Antibody Fv mutations against tRNA 2-thiouridine synthesizing protein A

The target is tRNA 2-thiouridine synthesizing protein A from Aquisalimonas, possibly represented here by a single domain. Its binding site spans an exposed stretch of β-strand, a neighbouring helix and the N-terminus. The binder is an antibody Fv, numbered sequentially along each chain. Its residues are marked heavy or light, and unmarked residues belong to the target. All structures are computed, and every verdict on binding comes from a prediction of interface quality, not from an experiment.

Target sequence: MTSHFDRELDVTGLNCPLPILRTKRELVRMDAGQVLRVMATDPHAVIDFLAFTEKTANRMVDYWDTDGIYYFLVEKAD

Starting design: VH: EVQLVESGGNLVQPGGSLRLSCEVSGFTFSEHAMSWVRQAPGQGLEWLSIIYVSGHINYAESVKDRFTISRPDSKNTLYLQMNSLRAEDTGTYFCARHELTLLLSMDVWGQGTTVTVSS VL: DIQMTQSPSSLSASVGDRVTITCQASQDIVIFLNWYQQKPGKAPKLLIYGTSKLATGVSSKFSGSGSGTHFTLTISSLQPEDIATYYCQQGHGLPYSFGGGTKVEIK

Predicted structure:
Amino acid sequence: MTSHFDRELDVTGLNCPLPILRTKRELVRMDAGQVLRVMATDPHAVIDFLAFTEKTANRMVDYWDTDGIYYFLVEKAD
Amino acid sequence: EVQLVESGGNLVQPGGSLRLSCEVSGFTFSEHAMSWVRQAPGQGLEWLSIIYVSGHINYAESVKDRFTISRPDSKNTLYLQMNSLRAEDTGTYFCARHELTLLLSMDVWGQGTTVTVSS
Amino acid sequence: DIQMTQSPSSLSASVGDRVTITCQASQDIVIFLNWYQQKPGKAPKLLIYGTSKLATGVSSKFSGSGSGTHFTLTISSLQPEDIATYYCQQGHGLPYSFGGGTKVEIK
Repeated sequence: MTSHFDRELDVTGLNCPLPILRTKRELVRMDAGQVLRVMATDPHAVIDFLAFTEKTANRMVDYWDTDGIYYFLVEKAD
Repeated sequence: EVQLVESGGNLVQPGGSLRLSCEVSGFTFSEHAMSWVRQAPGQGLEWLSIIYVSGHINYAESVKDRFTISRPDSKNTLYLQMNSLRAEDTGTYFCARHELTLLLSMDVWGQGTTVTVSS
Repeated sequence: DIQMTQSPSSLSASVGDRVTITCQASQDIVIFLNWYQQKPGKAPKLLIYGTSKLATGVSSKFSGSGSGTHFTLTISSLQPEDIATYYCQQGHGLPYSFGGGTKVEIK
């Protein structure tokens, strides 16, 4: 198992739509195949990230939560 | 065809140990989070533990420090090491696969293995 | 911890009846509510995820609704193959938790 990521983005304390907007902004700066780890506290972020990865070619590699923080590993699309 | 097959359930004395296995087939094991869920005889379902693709782990408080979940990917097998067993741990133990695209719901379950803890 | 309260604990209905089962969460779980069917001696089977989405291969006779703390599962026309115990489960916060179950029988 791997928790590899190339960049990290802390969006804890932010609510919809800010977590996904900040993530989109960060992904623009990344190369295809790189992985962004996003940390969020808004539970609505789970839905937003799944919709985002379904709507775009960016892939959700993993998701987990611990101690009230949701973690998303998002792979930048080609 | 996606399959989860649990084994290792047995009769043990209080304070004893047991290791459960869940062999998986029909999907890429390394791409799914996995859980153990138990059901006491005639009772409802109790979530016990999850291990994510990243290897991060969470436990229910009732089993924390006594149970250890693990998933060596080279074996396509999920394990639950159970130590310091109590009568309250008696039940059927299911492994379940989580699916990210289904909001991390448990979309596939094994048929379970039965653990009995008694003198 | 989030407590899930199901009602009724059991029900008996006639073939063809519309059946509704409710689930209450002790805290706001947004839409992170799943429904499982467990037939006697079998493993649970996912029916509904995210409050209202049908799992793959599940009959559209099952439907789910709700948000926040109040959720329902509806079986549009009860048939003998629907005899089972139905569980709600919240996936919003750890530890994940299930309702106590609703045992559905045919009169």

In the starting design, heavy CDR-H2 lies along the strand and its end, from Asp62 to Thr66. Heavy CDR-H3 meets Leu50, Met60 and Tyr63, and the heavy framework touches Met1. Light CDR-L1 rests against the helix at Val46 and Ile47, while CDR-L3 reaches Pro43 and Asp65. This design is the current lead as the trials begin.

Trial 1. Heavy p.Ser54Arg with heavy p.Leu100Tyr gives a variant that is less likely to bind, by the model. In the current lead, heavy Ser54 of CDR-H2 sits against Ser3 and Trp64 and hydrogen-bonds to Asp62 through both backbone and side chain. Heavy Leu100 of CDR-H3 lies against Met60 and Tyr63. The variant cannot be placed reliably on the target. Both replacements add bulk, so crowding is plausible, but their effects cannot be separated here.

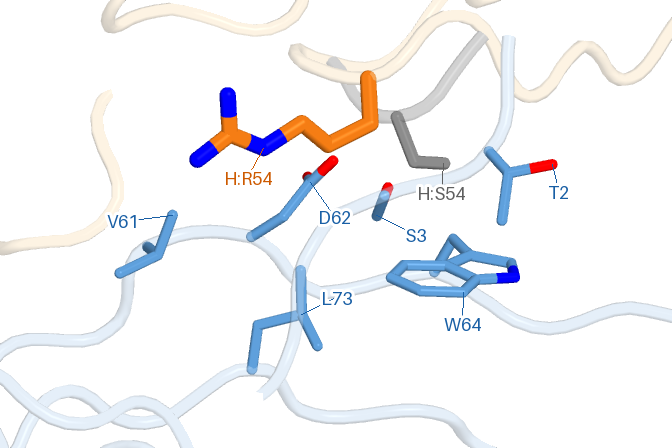
Heavy p.Ser54Arg near Ser3, Asp62 and Trp64, with the old side chain in gray, the new one in orange and target residues in blue. Only one of the repeated predictions is pictured each time, with dashes for its possible hydrogen bonds; some don't hold up in repeat predictions, and the text doesn't count them.

Trial 2. With heavy p.Gly55Ile, the model rates binding as less likely. Heavy Gly55 in CDR-H2 only grazes Met1, and the isoleucine variant has no dependable docked position. So faint a contact does not explain the result. Glycine may instead allow a backbone turn that a β-branched residue resists, and the current lead keeps it.

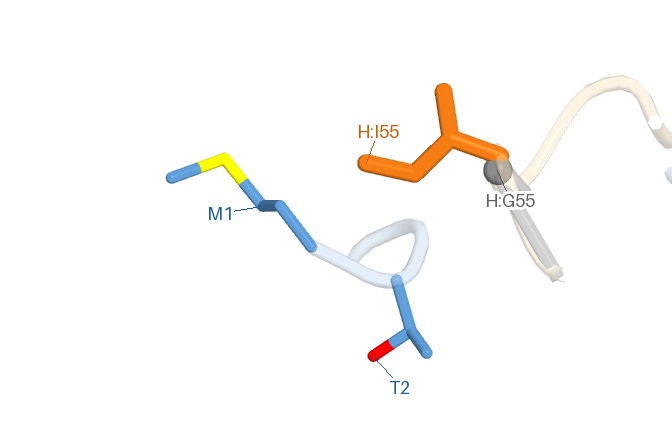
Heavy p.Gly55Ile beside Met1 and Thr2.

Trial 3. Heavy p.Ser54Tyr, made alone, lowers the modelled likelihood of binding. Heavy Ser54 fits among Ser3, Asp62 and Trp64, whereas the model finds no convincing arrangement with tyrosine. Tyrosine still offers a hydroxyl, but at the far end of a large ring. Together with the arginine variant, this suggests that the position has little spare room.

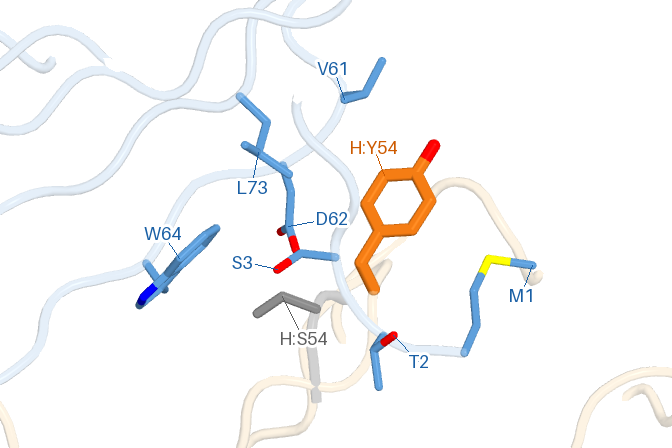
Heavy p.Ser54Tyr with Ser3, Val61, Asp62 and Trp64.

Trial 4. The heavy p.Tyr52Glu variant is less likely to bind than the current lead, by the model. Heavy Tyr52 of CDR-H2 lies against the aromatic side chains of Tyr63 and Trp64, and its replacement leaves the complex poorly defined. Glutamate removes the ring and brings negative charge to a strand already carrying Asp62 and Asp65. Either change could account for the decline, and tyrosine stays.

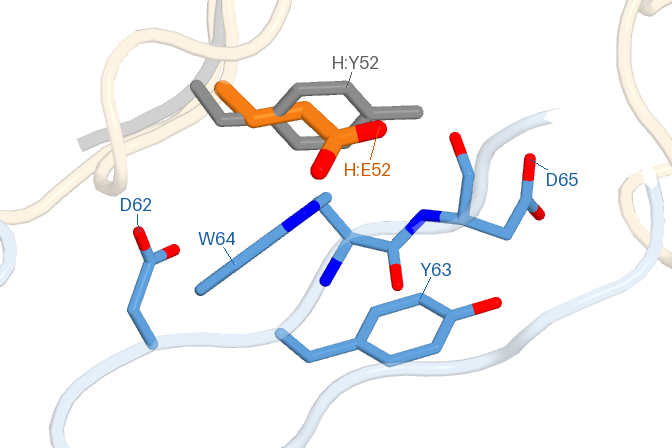
Heavy p.Tyr52Glu, laid onto the earlier design's pose, with Asp62, Tyr63, Trp64 and Asp65.

Trial 5. Combining heavy p.Asn58Phe and heavy p.Leu100Gly makes binding much less likely in the model. Heavy Asn58, in CDR-H2, hydrogen-bonds to the backbone of Asp65, which a phenylalanine side chain cannot do. Glycine at heavy position 100 removes the side chain that covers Met60 and Tyr63. No trustworthy placement emerges, and either mutation or both may be responsible.

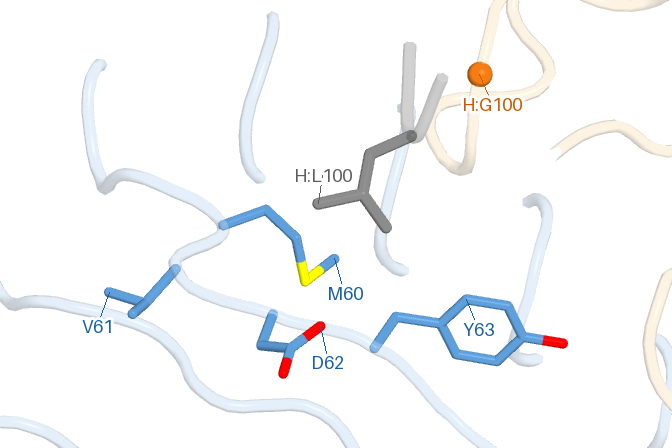
Heavy p.Leu100Gly opposite Met60, Asp62 and Tyr63.

Trial 6. Light p.Phe32Leu yields a design that the model finds more likely to bind, and it becomes the current lead. Light Phe32 of CDR-L1 touches both Val46 and Ile47, while leucine touches only Ile47. The backbone hydrogen bond from heavy Val53 to Asp62 also disappears. These losses do not explain the gain, although a smaller aliphatic side chain may settle more easily against the aliphatic face of the helix.

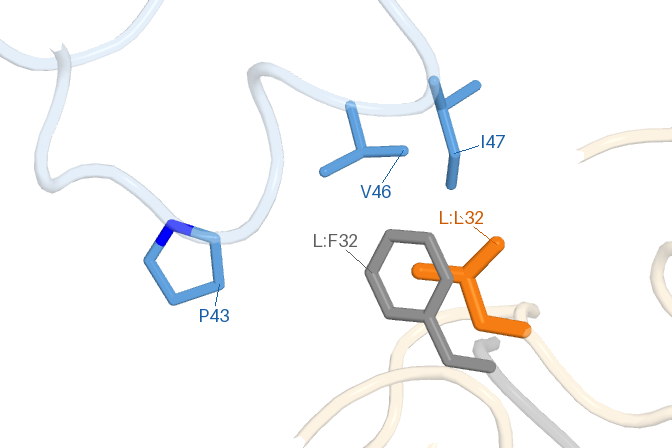
Light p.Phe32Leu near Pro43, Val46 and Ile47.

Trial 7. Heavy p.Val53Gln together with heavy p.Asn58Tyr sharply reduces the modelled likelihood of binding. In the current lead, heavy Val53 of CDR-H2 rests against Asp62 and heavy Asn58 bonds to the Asp65 backbone. The variant's position on the target is too uncertain to assign new contacts. An aromatic residue at heavy position 58 again accompanies a large decline, but a contribution from the longer, polar glutamine cannot be excluded.

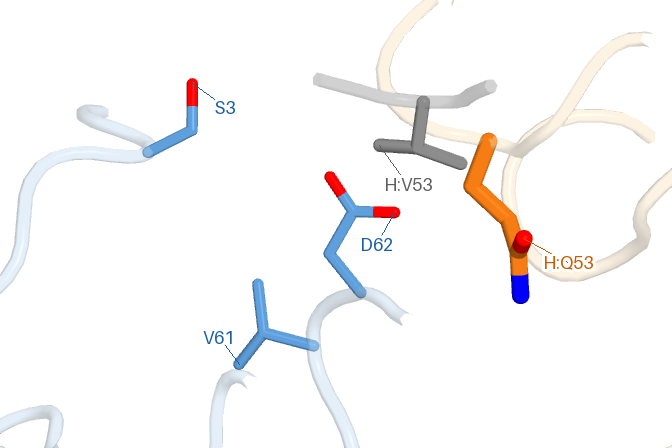
Heavy p.Val53Gln with Ser3, Val61 and Asp62.

Trial 8. After light p.His92Leu, the design is about as likely to bind as before, by the model. Light His92 of CDR-L3 contacts Pro43. Leucine preserves that contact and adds a hydrogen bond from its backbone to Tyr70, while light Leu32 picks up Val46. The added contacts bring no clear benefit, and the histidine ring appears dispensable for covering Pro43. The mutation is not carried forward.

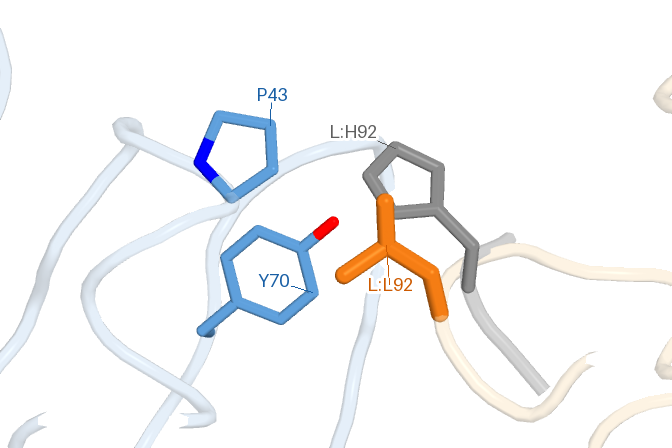
Light p.His92Leu beside Pro43 and Tyr70.

Trial 9. The pair heavy p.Val53Ala and heavy p.Leu104Ser leaves the design less likely to bind, according to the model. Heavy Val53 sits firmly against Asp62, but alanine only brushes Asp62 and Met1. In CDR-H3, heavy Leu104 lies against Tyr63, which serine scarcely reaches. Heavy Leu100 gains contact with Tyr63, evidently without compensating. Shortening both side chains probably loosens the fit along the strand, though the share of each is unknown.

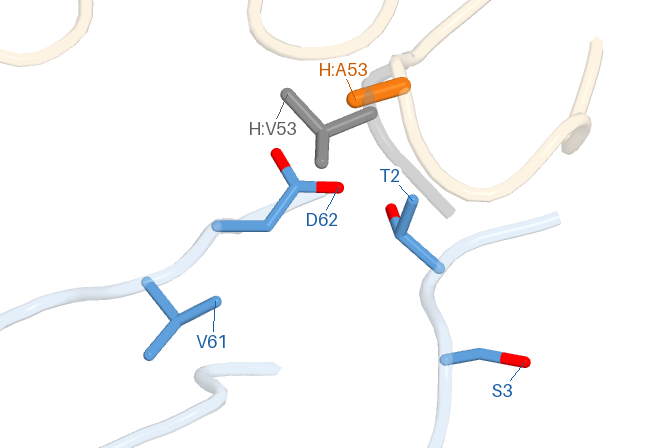
Heavy p.Val53Ala near Thr2, Ser3 and Asp62.

Trial 10. For heavy p.His56Asp plus heavy p.Leu100Tyr, the model puts binding as far less likely. In the current lead, heavy His56 of CDR-H2 contacts Trp64 and heavy Leu100 contacts Met60. The variant does not dock with any certainty. Aspartate adds a negative charge near an acidic strand, and tyrosine enlarges a residue at the interface. Both are possible causes, and this trial isolates neither.

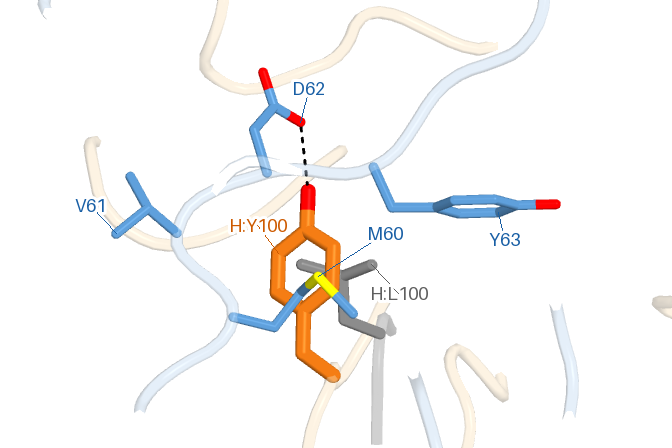
Heavy p.Leu100Tyr with Met60, Val61, Asp62 and Tyr63.

Trial 11. Heavy p.Ser54Ala with heavy p.Leu100Ile leaves the modelled likelihood of binding essentially unchanged. Heavy Ala54 loses serine's side-chain hydrogen bond to Asp62 but retains the backbone bond and the contact with Trp64. Heavy Ile100 meets Met60 as leucine does. Elsewhere, heavy Val53 regains its backbone bond to Asp62 and heavy Leu104 reaches Leu50. Small size therefore seems to matter more than the hydroxyl at heavy position 54, although the mutations could offset each other. Neither is retained.

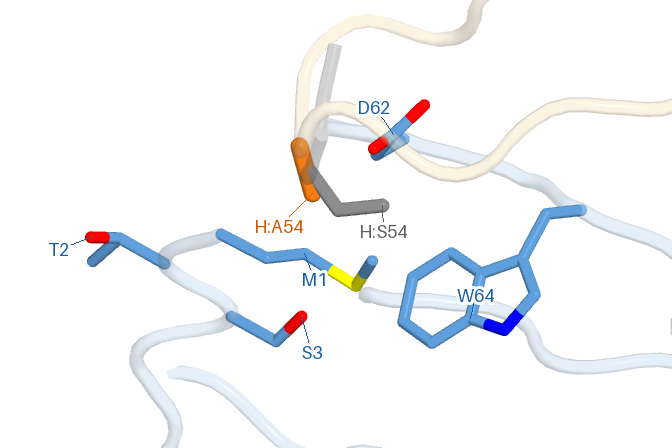
Heavy p.Ser54Ala among Ser3, Asp62 and Trp64.

Trial 12. Light p.Leu94Thr makes the design more likely to bind, by the model, and joins the current lead. Light Leu94 of CDR-L3 merely presses against Asp65. Threonine keeps that contact and hydrogen-bonds to Asp65 through its hydroxyl and its backbone. In addition, heavy Leu100 gains contact with Tyr63, and the backbone of light His92 bonds to Tyr70. A short hydrogen-bond donor is probably a better neighbour for the carboxylate than a purely nonpolar side chain.

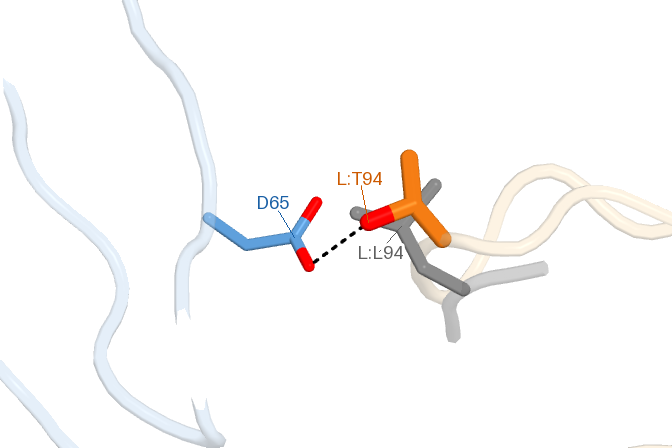
Light p.Leu94Thr next to Asp65.

Trial 13. On its own, heavy p.Asn58Tyr makes binding far less likely in the model. The hydrogen bond from heavy Asn58 to the Asp65 backbone is lost, and tyrosine makes only marginal contact with that residue. This mutation is thus sufficient for a large decline, consistent with trials 5 and 7. The short amide appears to reach the target backbone in a way that an aromatic ring cannot, and it remains in place.

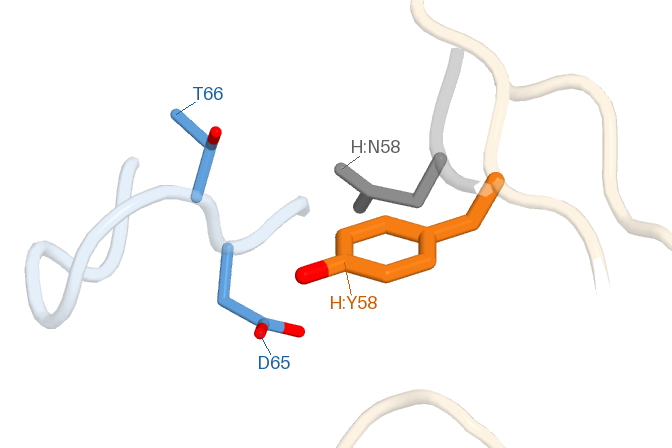
Heavy p.Asn58Tyr near Asp65 and Thr66.

Trial 14. The model judges heavy p.Leu100Tyr, now tested singly, less likely to bind than the current lead. Heavy Leu100 at this stage spans Met60, Asp62 and Tyr63. Tyrosine contacts and hydrogen-bonds to Asp62 but gives up Met60 and Tyr63. The new polar bond apparently does not repay the lost nonpolar packing. This reading agrees with the other variants carrying this tyrosine and with the tolerance of isoleucine in trial 11.

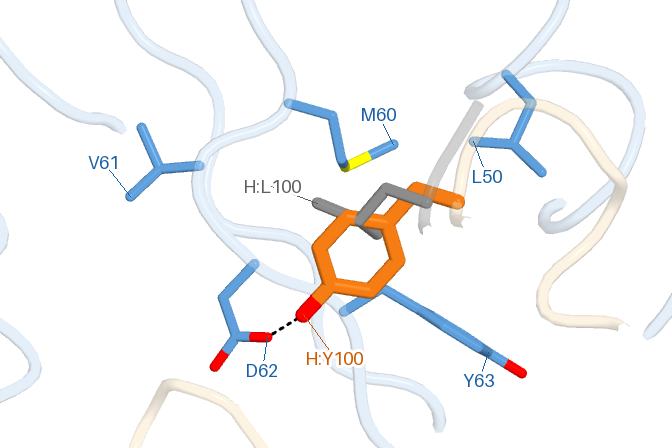
Heavy p.Leu100Tyr with Leu50, Met60, Asp62 and Tyr63.

Trial 15. Heavy p.Ser30Ala and light p.Thr94Lys together produce a design that is much less likely to bind, by the model. Heavy position 30, in CDR-H1, makes no persistent target contact as serine or alanine. Light Lys94 forms a salt bridge with Asp65, replacing threonine's hydrogen bonds and close packing. Lysine is the likelier cause because it alters the interface directly, but it is not isolated. Opposite charge may be a poor substitute here for a short side chain that fits closely.

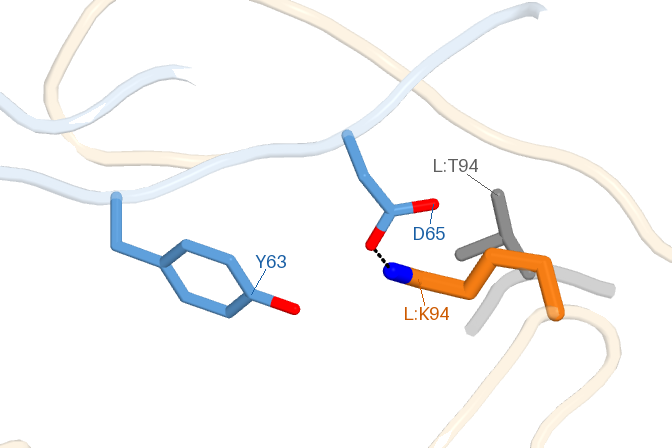
Light p.Thr94Lys near Tyr63 and Asp65.

Trial 16. With heavy p.Leu100Gly and heavy p.Leu103Ile, the modelled likelihood of binding falls. Glycine abandons the contacts of heavy Leu100 with Met60, Asp62 and Tyr63. Heavy Leu103 rests on Leu50, whereas isoleucine only skims Leu50 and Tyr63. Light His92 gains a side-chain hydrogen bond to Tyr70. Thinner CDR-H3 packing probably explains the decline, which cannot be assigned to one mutation.

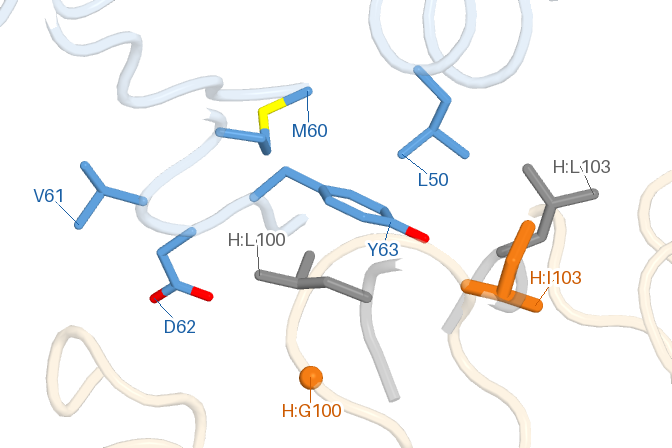
Heavy p.Leu100Gly and heavy p.Leu103Ile with Leu50, Met60, Asp62 and Tyr63.

Trial 17. Heavy p.His56Gln with heavy p.Leu104Arg is far more likely to bind, by the model, and both mutations enter the current lead. Heavy Gln56 contacts Trp64 as histidine does. Heavy Arg104 preserves leucine's contact with Tyr63 and adds a salt bridge to Asp65. Heavy Ser54 now also sits against Asp62, and the backbone of heavy Leu100 bonds to Tyr63, while heavy Leu100 loses Met60 and light Leu32 loses Ile47. Arginine plausibly suits this site because it is long enough to lie along the ring and still reach the carboxylate. Its contribution is not separated from that of glutamine.

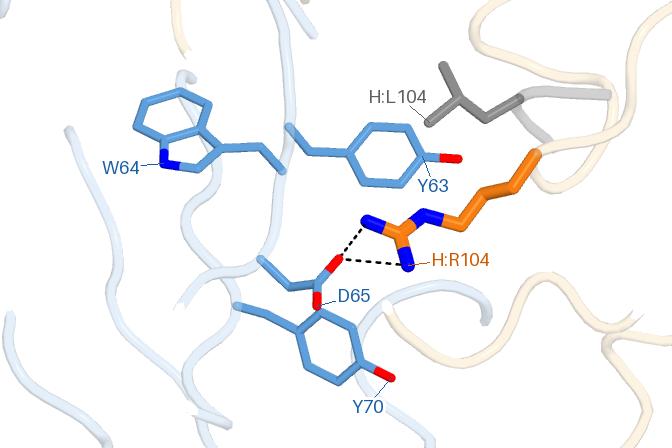
Heavy p.Leu104Arg with Tyr63, Trp64, Asp65 and Tyr70.

The best design overall carries heavy p.His56Gln, heavy p.Leu104Arg, light p.Phe32Leu and light p.Leu94Thr. By the model, it is far more likely to bind than the starting design, and its interface is predicted with confidence.

Final design: VH: EVQLVESGGNLVQPGGSLRLSCEVSGFTFSEHAMSWVRQAPGQGLEWLSIIYVSGQINYAESVKDRFTISRPDSKNTLYLQMNSLRAEDTGTYFCARHELTLLRSMDVWGQGTTVTVSS VL: DIQMTQSPSSLSASVGDRVTITCQASQDIVILLNWYQQKPGKAPKLLIYGTSKLATGVSSKFSGSGSGTHFTLTISSLQPEDIATYYCQQGHGTPYSFGGGTKVEIK

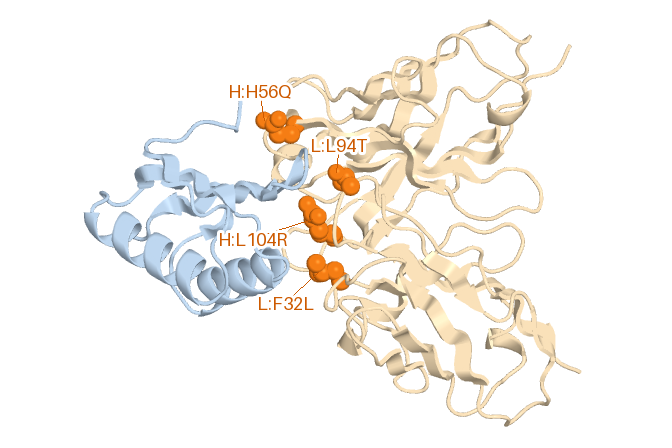
The final complex, with the target in pale blue, the binder in pale orange and side chains that differ from the start as orange spheres.

The predictions favor a binder that follows the target from Asp62 to Asp65. At Asp62, they favor backbone hydrogen bonds from heavy Val53 and a small residue at heavy position 54. Tyr63 and Trp64 are covered by the ring of heavy Tyr52, a medium-sized aliphatic residue at heavy position 100, and neutral heavy Gln56. Around Asp65, the preferred combination is heavy Asn58 for the backbone, light Thr94 as a short donor, and heavy Arg104 for a salt bridge that preserves packing against Tyr63. On the helix, aliphatic light Val30, Ile31 and Leu32 together cover Pro43, His44, Val46 and Ile47, while light position 92 accepts histidine or leucine.

The predictions disfavor bulky residues at heavy positions 54 and 55, aromatics at heavy positions 58 and 100, and glutamate at heavy position 52. Less certainly, because the evidence comes from paired mutations, they disfavor aspartate at heavy position 56, lysine at light position 94, and shortened side chains at heavy positions 53, 100 and 104. A new hydrogen bond or salt bridge appears to help most when the packing around it is kept.